Reshaping an antibody against the CheA HPt domain

Our starting design is an antibody Fv lying across the helices of the HPt domain of chemotaxis protein CheA from Borreliella burgdorferi. Every structure and outcome here is computed, so better and worse reflect predictions about the interface, with no affinity measured.

The target: MEILDLENEELLGVFFEEAQNLVDILEENIMSLEDDPNNSDTIDEIFRAAHTLKGSSASLDMMELSDFTHIVEDVFDAIRDGKVNINNDLVDLLLSSLDVIKEMLALR

The starting design: VH: QVQLQESGPGLVKPSQTLSLTCSFSGFSIDTSGLLVGWIRQPSGKGLEWLAHIMVYGLPHYNPSLKSRLTISKDTSKNQVSLKITSVTAADTAVYFCAREEQKTDAIPSWGQGTLVTVSS VL: DIQMTQSTSSLSASVGDRVTITCRASQSIRRWLNWYQQKPGKAVKLLIYWADRLDSGVPSRFSGSGSGTDYTLTISSLQQEDFATYFCQQGSDISLTFGQGTKLEIK

Folding the sequences together gives this model.
């Protein structure tokens, strides 16, 4: 009997609540880029939320979520470097991907 | 106002287990987005990150040392502990406890460090 | 593991000099790059986070820049208290790694 199994389930519950919050932050800020695509504060918030979610999900061996957030970081790093332009197709793609992530988090 | 203080044995013999404790104040390990970790520095050498532990208790370890490391927390005492098994002279270093921030992976607060010498 | 390289182990400079210290990652770290100052007998001090953001209380003569694999710490006008060892550290991966350090010495 592992003394930490029950504690790990409770702490995973805290993680899933935090993950839902981070996904909501991502969604809200990605949606706002349609109207204000060069807002550096919005871009920075997306980048920070993705990075936080990637670290937490990798620590729990949730590799699909970690891989998605890694891609979000790569995309937004390229946007910050001027290599990729934000447009409605990119926003729609990111929001569709977030819908999949939300479904994955809800199944737990 | 954030303070971290390392406590360790000073001297450890080869093959024994090194145990370190970090006592901290000005924050709680239960704060989301904060981590407590350990970094070491052999004399005249660079910094080597060892491990950190998150609010939900899942640790992460330096892969090259993972088999020998155990990090744990005691939230009620605001303490984090590190154990290193089967020590050798290569484990002689100053050991730092530190507060990491998850959102930046930066380490804004460091303890003063405690020297541990491994010698027969 | 992501390898962090500071190719210069020591630099000599005078008060008032402009100093640059470089750091290179073995792969892109997407500006998850932090800089630290270490002096004997003092706690390690965070200077720069996220490649170019100054930590609270750090003098404005310090600045950071870079992206991808190549990063730079600049001290625009060196002061007596700036002689120290400087480390870069990546936070792109869960396993944090540091550069070897660059010791800035008085000429």

H: and L: mark the binder's heavy and light chains, and unprefixed residues belong to the target. Numbering runs sequentially along each chain.

The light chain sets L:Trp32 and L:Trp50 around Phe47, while L:Arg30 pairs with Glu73 and Asp74. On the heavy chain, CDR-H3 hydrogen-bonds to His51 and Ser56, and CDR-H2 reaches Leu11 and Ser59. Each variant is built on the best design so far, the incumbent, and compared with it.

1. We begin with L:R30K and L:S92Y. L:Arg30 engages His70 and the acidic patch of Glu73, Asp74 and Asp77, while the L:Ser92 backbone hydrogen-bonds to Lys54. Given these mutations, the model would expect essentially unaltered binding, so we keep the starting design. The lysine holds only Asp74, and the tyrosine keeps the backbone bond while picking up His70. Gain and loss may cancel.

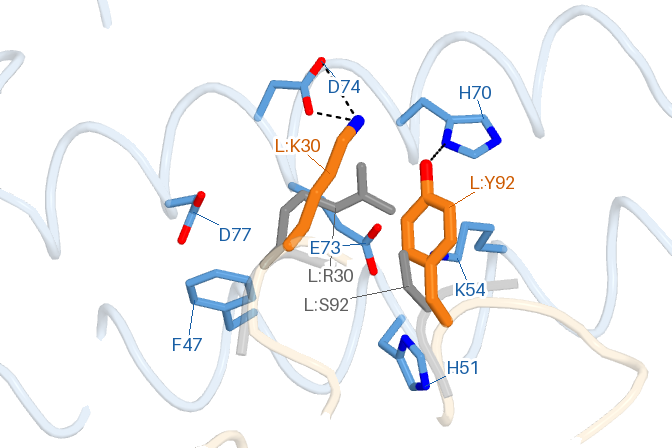
L:R30K and L:S92Y near Lys54, His70, Glu73 and Asp74, with old side chains gray, new ones orange and target residues blue. Only one of the repeated predictions is pictured each time, with dashes for its possible hydrogen bonds; a bond that most other predictions lack is treated as absent in the text.

2. Next come H:S32Y and L:W50A. H:Ser32 grazes Glu18, and L:Trp50 lies against Asp44, Phe47, Arg48 and Arg80. Predicted affinity after these mutations stands below that of the incumbent, and we drop them. The model cannot place this variant reliably. Losing the broad indole surface is a plausible cause, though the added tyrosine could also matter.

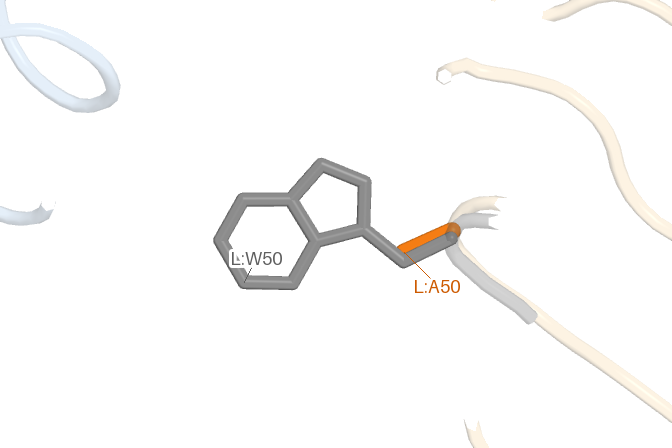
L:W50A, with the old binder laid onto the new pose and no target residue near enough to draw.

3. Now take H:Y56W and L:R30S. H:Tyr56 touches Leu11, and L:Arg30 sits at the acidic patch. With these on the binder, predicted binding is flat against the incumbent, which stays. The tryptophan spreads over Leu11, Val14, Phe15, Glu18 and Ser56, while the serine manages just a hydrogen bond to Asp74. Wider packing may be offsetting lost salt bridges.

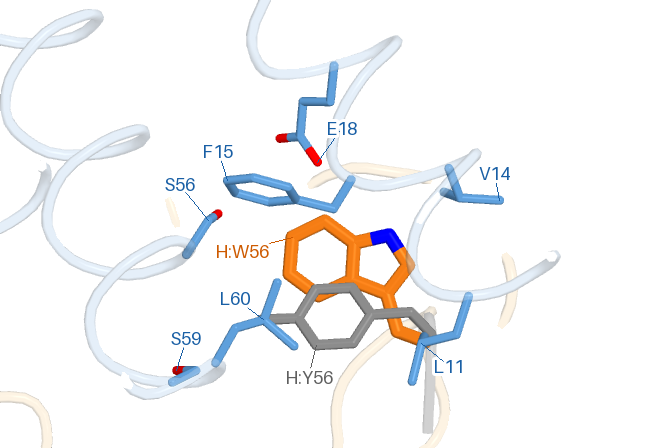
H:Y56W beside Leu11, Val14, Phe15, Glu18 and Ser56.

4. Consider H:M54Y and H:K103E. H:Met54 only brushes Ser59, as H:Lys103 does Arg48, His51 and Thr52. Honestly, this mutant looks like an improvement in the model, and both mutations carry forward. The tyrosine rests against Ser56 and hydrogen-bonds to Ser59 and the Gly55 backbone. The glutamate meets Arg48, putting an opposite charge where a like one was. Either change could be responsible.

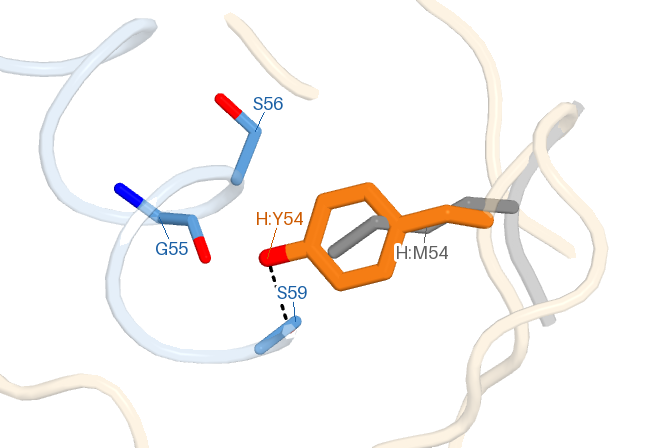
H:M54Y with Gly55, Ser56 and Ser59.

5. We turn to H:Y56V and L:R31K. H:Tyr56 now contacts Leu11, Val14 and Phe15, and L:Arg31 pairs with Asp81 close to Arg80. Given this pair, the model would expect much the same binding, so neither is kept. Valine finds Leu11, Leu12 and Phe15, and lysine bridges Asp77 and Asp81, but the L:Gly91 backbone loses its bond to His51. Both replacements seem to preserve the local chemistry.

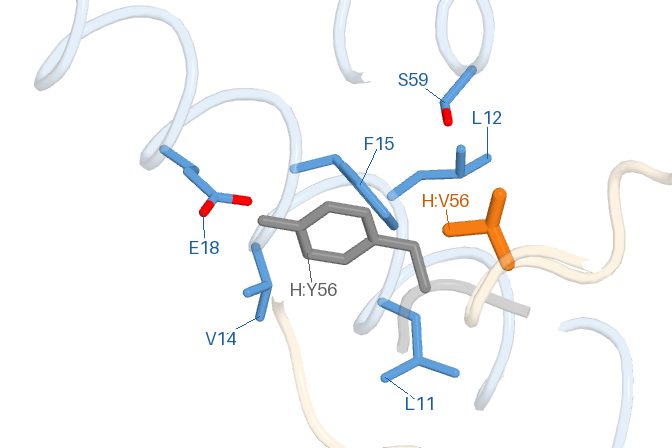
H:Y56V among Leu11, Leu12, Val14 and Phe15.

6. Here we try H:S32T and H:L58A. H:Ser32 skims Glu18, and H:Leu58 leans on Leu60. Computed affinity after these mutations stands above that of the incumbent, so we adopt both. The threonine still hardly reaches Glu18. The alanine fits against Ser59 and Leu60, and nearby H:Tyr56 gains contact with Leu60 and hydrogen bonds to Ser59 and the Ser56 backbone. A smaller side chain may let the loop settle, although the threonine's share is unknown.

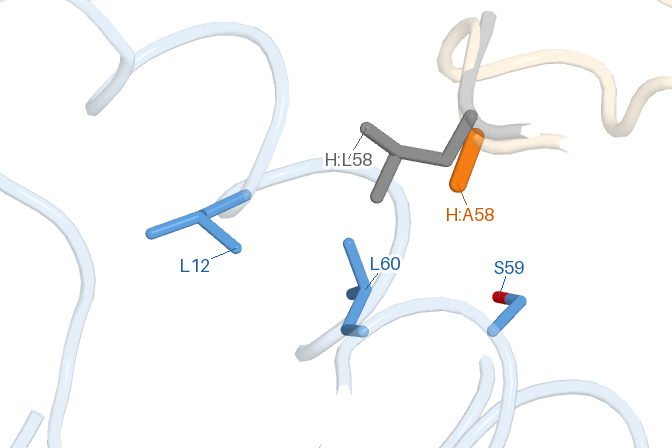
H:L58A near Leu12, Ser59 and Leu60.

7. Next are H:T31D and H:T104F. H:Thr31 has no lasting contact, and H:Thr104 just brushes His51. With these on the binder, modelled binding is flat, and the incumbent stays. The aspartate finds no partner. The phenylalanine reaches Arg48, but L:Trp50 loses Phe47 and H:Tyr54 loses its packing against Gly55, suggesting an even trade.

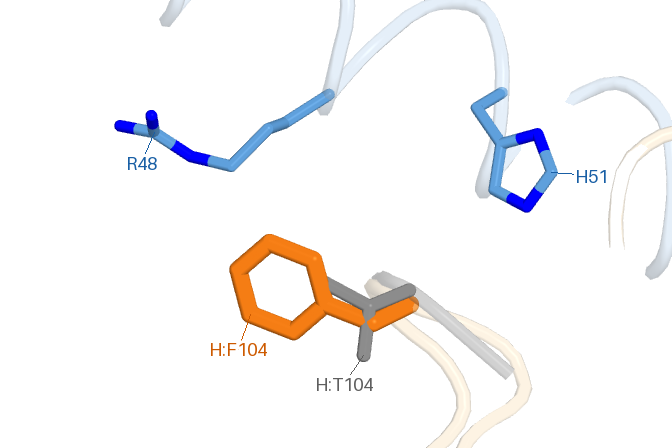
H:T104F with Arg48 and His51.

8. Now for L:R30Q and L:W50M. L:Arg30 bridges Glu73 and Asp74, and L:Trp50 covers Asp44, Phe47 and Arg48. Honestly, the prediction looks like a wash, and we keep neither. Glutamine hydrogen-bonds to Asp74 and, through its backbone, Arg80, while methionine retains only Arg48. The thinner contacts don't readily explain a tie, though methionine may supply bulk that alanine lacks.

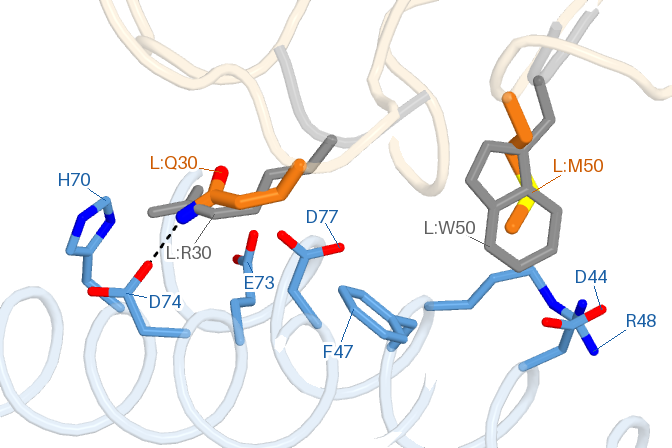
L:R30Q and L:W50M facing Asp44, Phe47, Arg48, Glu73, Asp74 and Asp77.

9. Take H:V55R and H:Y56M. H:Val55 grazes Val14, while H:Tyr56 touches Leu11, Val14 and Leu60 and hydrogen-bonds to Ser56 and Ser59. Given these mutations, the model would expect diminished binding, so both are dropped. The arginine forms a salt bridge with Glu18. The methionine keeps hydrophobic contact but lacks the tyrosine's hydrogen bonds, and H:His60 loses its bond to Gly55. Those losses may outweigh the new charge pair.

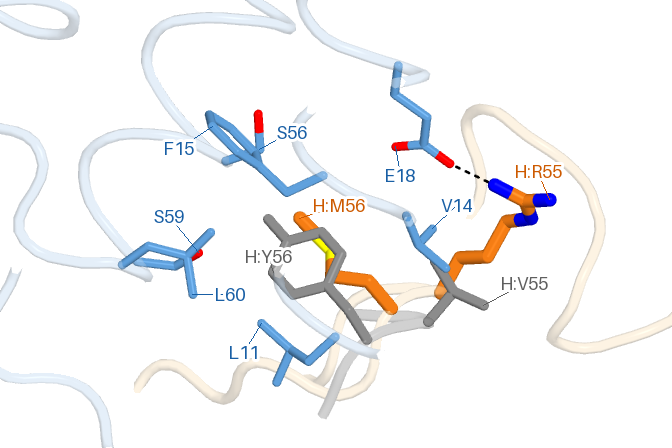
H:Y56M and H:V55R beside Leu11, Val14, Phe15, Glu18 and Ser59.

10. We move to H:Y54L and L:R30H. H:Tyr54 lies along Gly55, Ser56 and Ser59, bonding to the helix backbone, and L:Arg30 holds the acidic patch. Predicted affinity afterward stands below that of the incumbent, which remains. Leucine merely skims Phe15, and H:Tyr56 loses its hydrogen bonds too. Histidine replaces the salt bridges to Glu73 and Asp74 with hydrogen bonds. Both sites plausibly contribute.

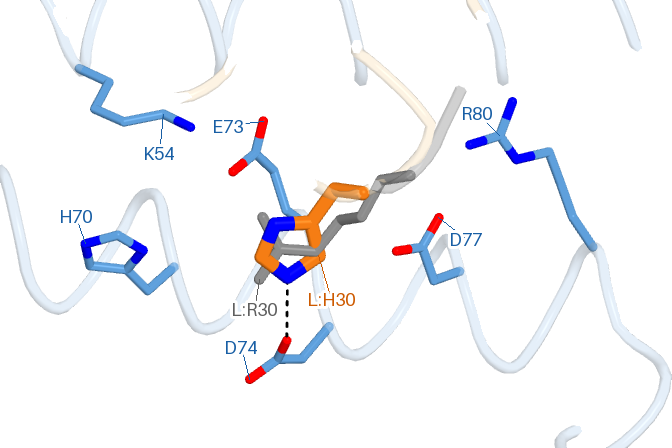
L:R30H near Lys54, Glu73, Asp74 and Asp77.

11. Consider H:H60D with L:R30S. H:His60 hydrogen-bonds to the Gly55 backbone and touches Ala58 and Ser59, while L:Arg30 has its usual acidic partners. With these on the binder, expected binding is down against the incumbent, and we discard them. The aspartate scarcely reaches Ser59, and the serine touches only Asp77. The likely problem is contact lost on both chains with little in return.

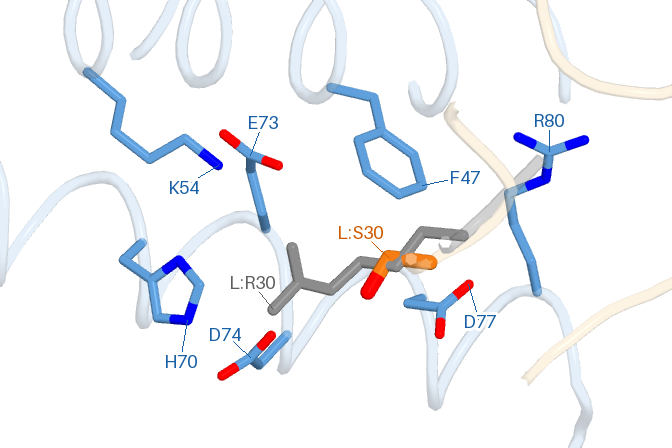
L:R30S with Glu73, Asp74, Asp77 and Arg80.

12. Now we pair H:Y56W with H:P59A. H:Tyr56 contacts Leu11, Val14 and Leu60 and bonds to Ser56 and Ser59, while H:Pro59 brushes Ser59. Honestly, this mutant looks like a predicted improvement, and it becomes the incumbent. The tryptophan covers Leu11, Phe15, Glu18, Ser56 and Leu60 while still hydrogen-bonding to Ser59. The alanine makes no steady contact, but could alter the loop. A large ring with a hydrogen-bond donor seems to suit this mixed surface, a benefit that L:R30S may mask in variant 3.

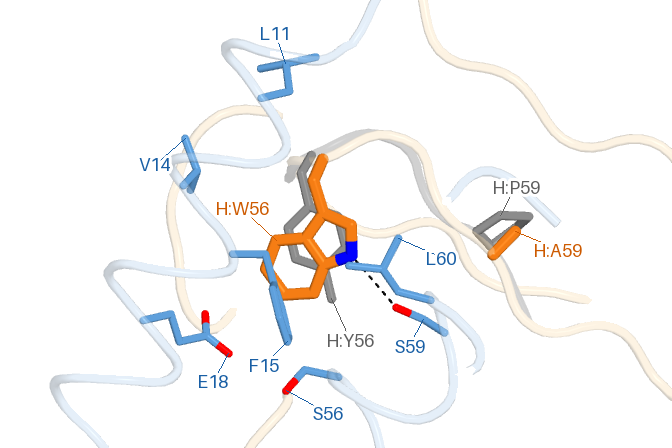
H:Y56W and H:P59A near Leu11, Phe15, Glu18, Ser56, Ser59 and Leu60.

13. Next come H:A58G and L:R30S. H:Ala58 sits against Ser59 and Leu60, and L:Arg30 engages the acidic patch and, by its backbone, Arg80. Given these mutations, the model would expect diminished binding, so the incumbent stands. Glycine makes only glancing contact, serine bonds to Asp77 alone, and H:Trp56 loses Leu11. The missing methyl group, the missing salt bridges or both could be the cause.

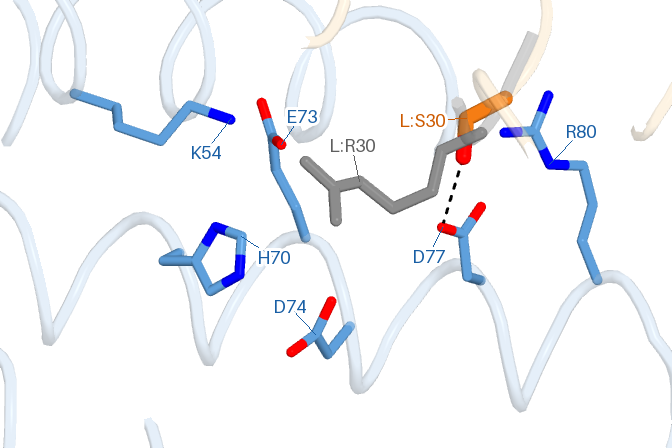
L:R30S beside Glu73, Asp74, Asp77 and Arg80.

14. Here we try H:T31D and H:Q102R. H:Thr31 has no steady partner, while H:Gln102 hydrogen-bonds to Glu18 and touches Thr52. Modelled affinity after these mutations stands about level with that of the incumbent, so neither is kept. The aspartate again stays unengaged. The arginine retains Thr52, forms a salt bridge with Glu18 and bonds to Ser56, while L:Trp32 loses Arg48. The contacts don't explain the lack of gain.

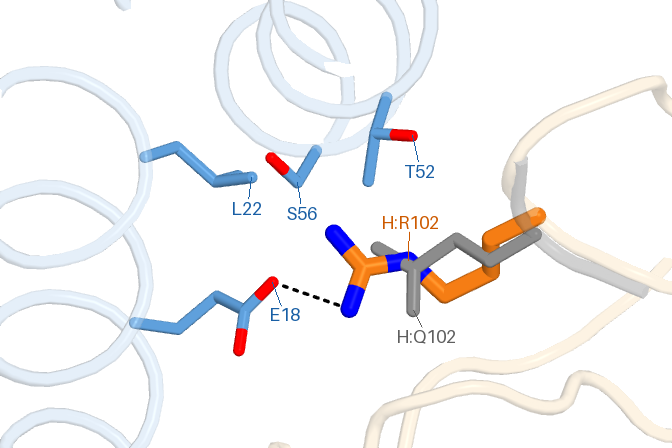
H:Q102R with Glu18, Leu22, Thr52 and Ser56.

The best design overall is variant 12, carrying H:S32T, H:M54Y, H:Y56W, H:L58A, H:P59A and H:K103E. It is predicted to bind far better than the start, with a confidently modelled interface.

Its sequence: VH: QVQLQESGPGLVKPSQTLSLTCSFSGFSIDTTGLLVGWIRQPSGKGLEWLAHIYVWGAAHYNPSLKSRLTISKDTSKNQVSLKITSVTAADTAVYFCAREEQETDAIPSWGQGTLVTVSS VL: DIQMTQSTSSLSASVGDRVTITCRASQSIRRWLNWYQQKPGKAVKLLIYWADRLDSGVPSRFSGSGSGTDYTLTISSLQQEDFATYFCQQGSDISLTFGQGTKLEIK

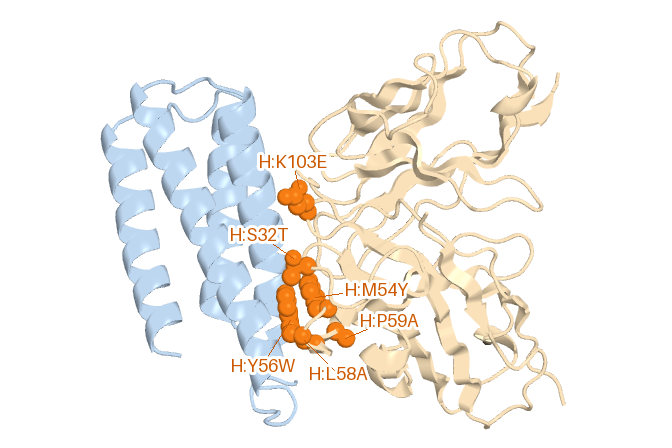
The final complex, with the target pale blue, the binder pale orange and side chains that differ from the start as orange spheres.

So what does this target want? The mutations all come in pairs, so preferences at single positions are inferences. In CDR-H2, the predictions favor rings that also hydrogen-bond: H:Tyr54 and H:His60 along Gly55 and Ser59, and H:Trp56 across Leu11, Phe15 and Leu60, with a small H:Ala58 alongside. In CDR-H3, they favor acidic H:Glu103 opposite Arg48, with polar H:Gln102 and H:Asp105 at Glu18 and His51.

On the light chain, they favor keeping L:Trp32 and a bulky residue at L:50 near Phe47 and Arg48, and L:Arg30 at the acidic patch, where lysine or glutamine appears tolerable. They argue against shrinking L:50 to alanine, H:58 to glycine or L:30 to serine, and against replacing the rings at H:54 and H:60 with side chains that lose the helix. Nor does an extra salt bridge to Glu18 guarantee any predicted gain.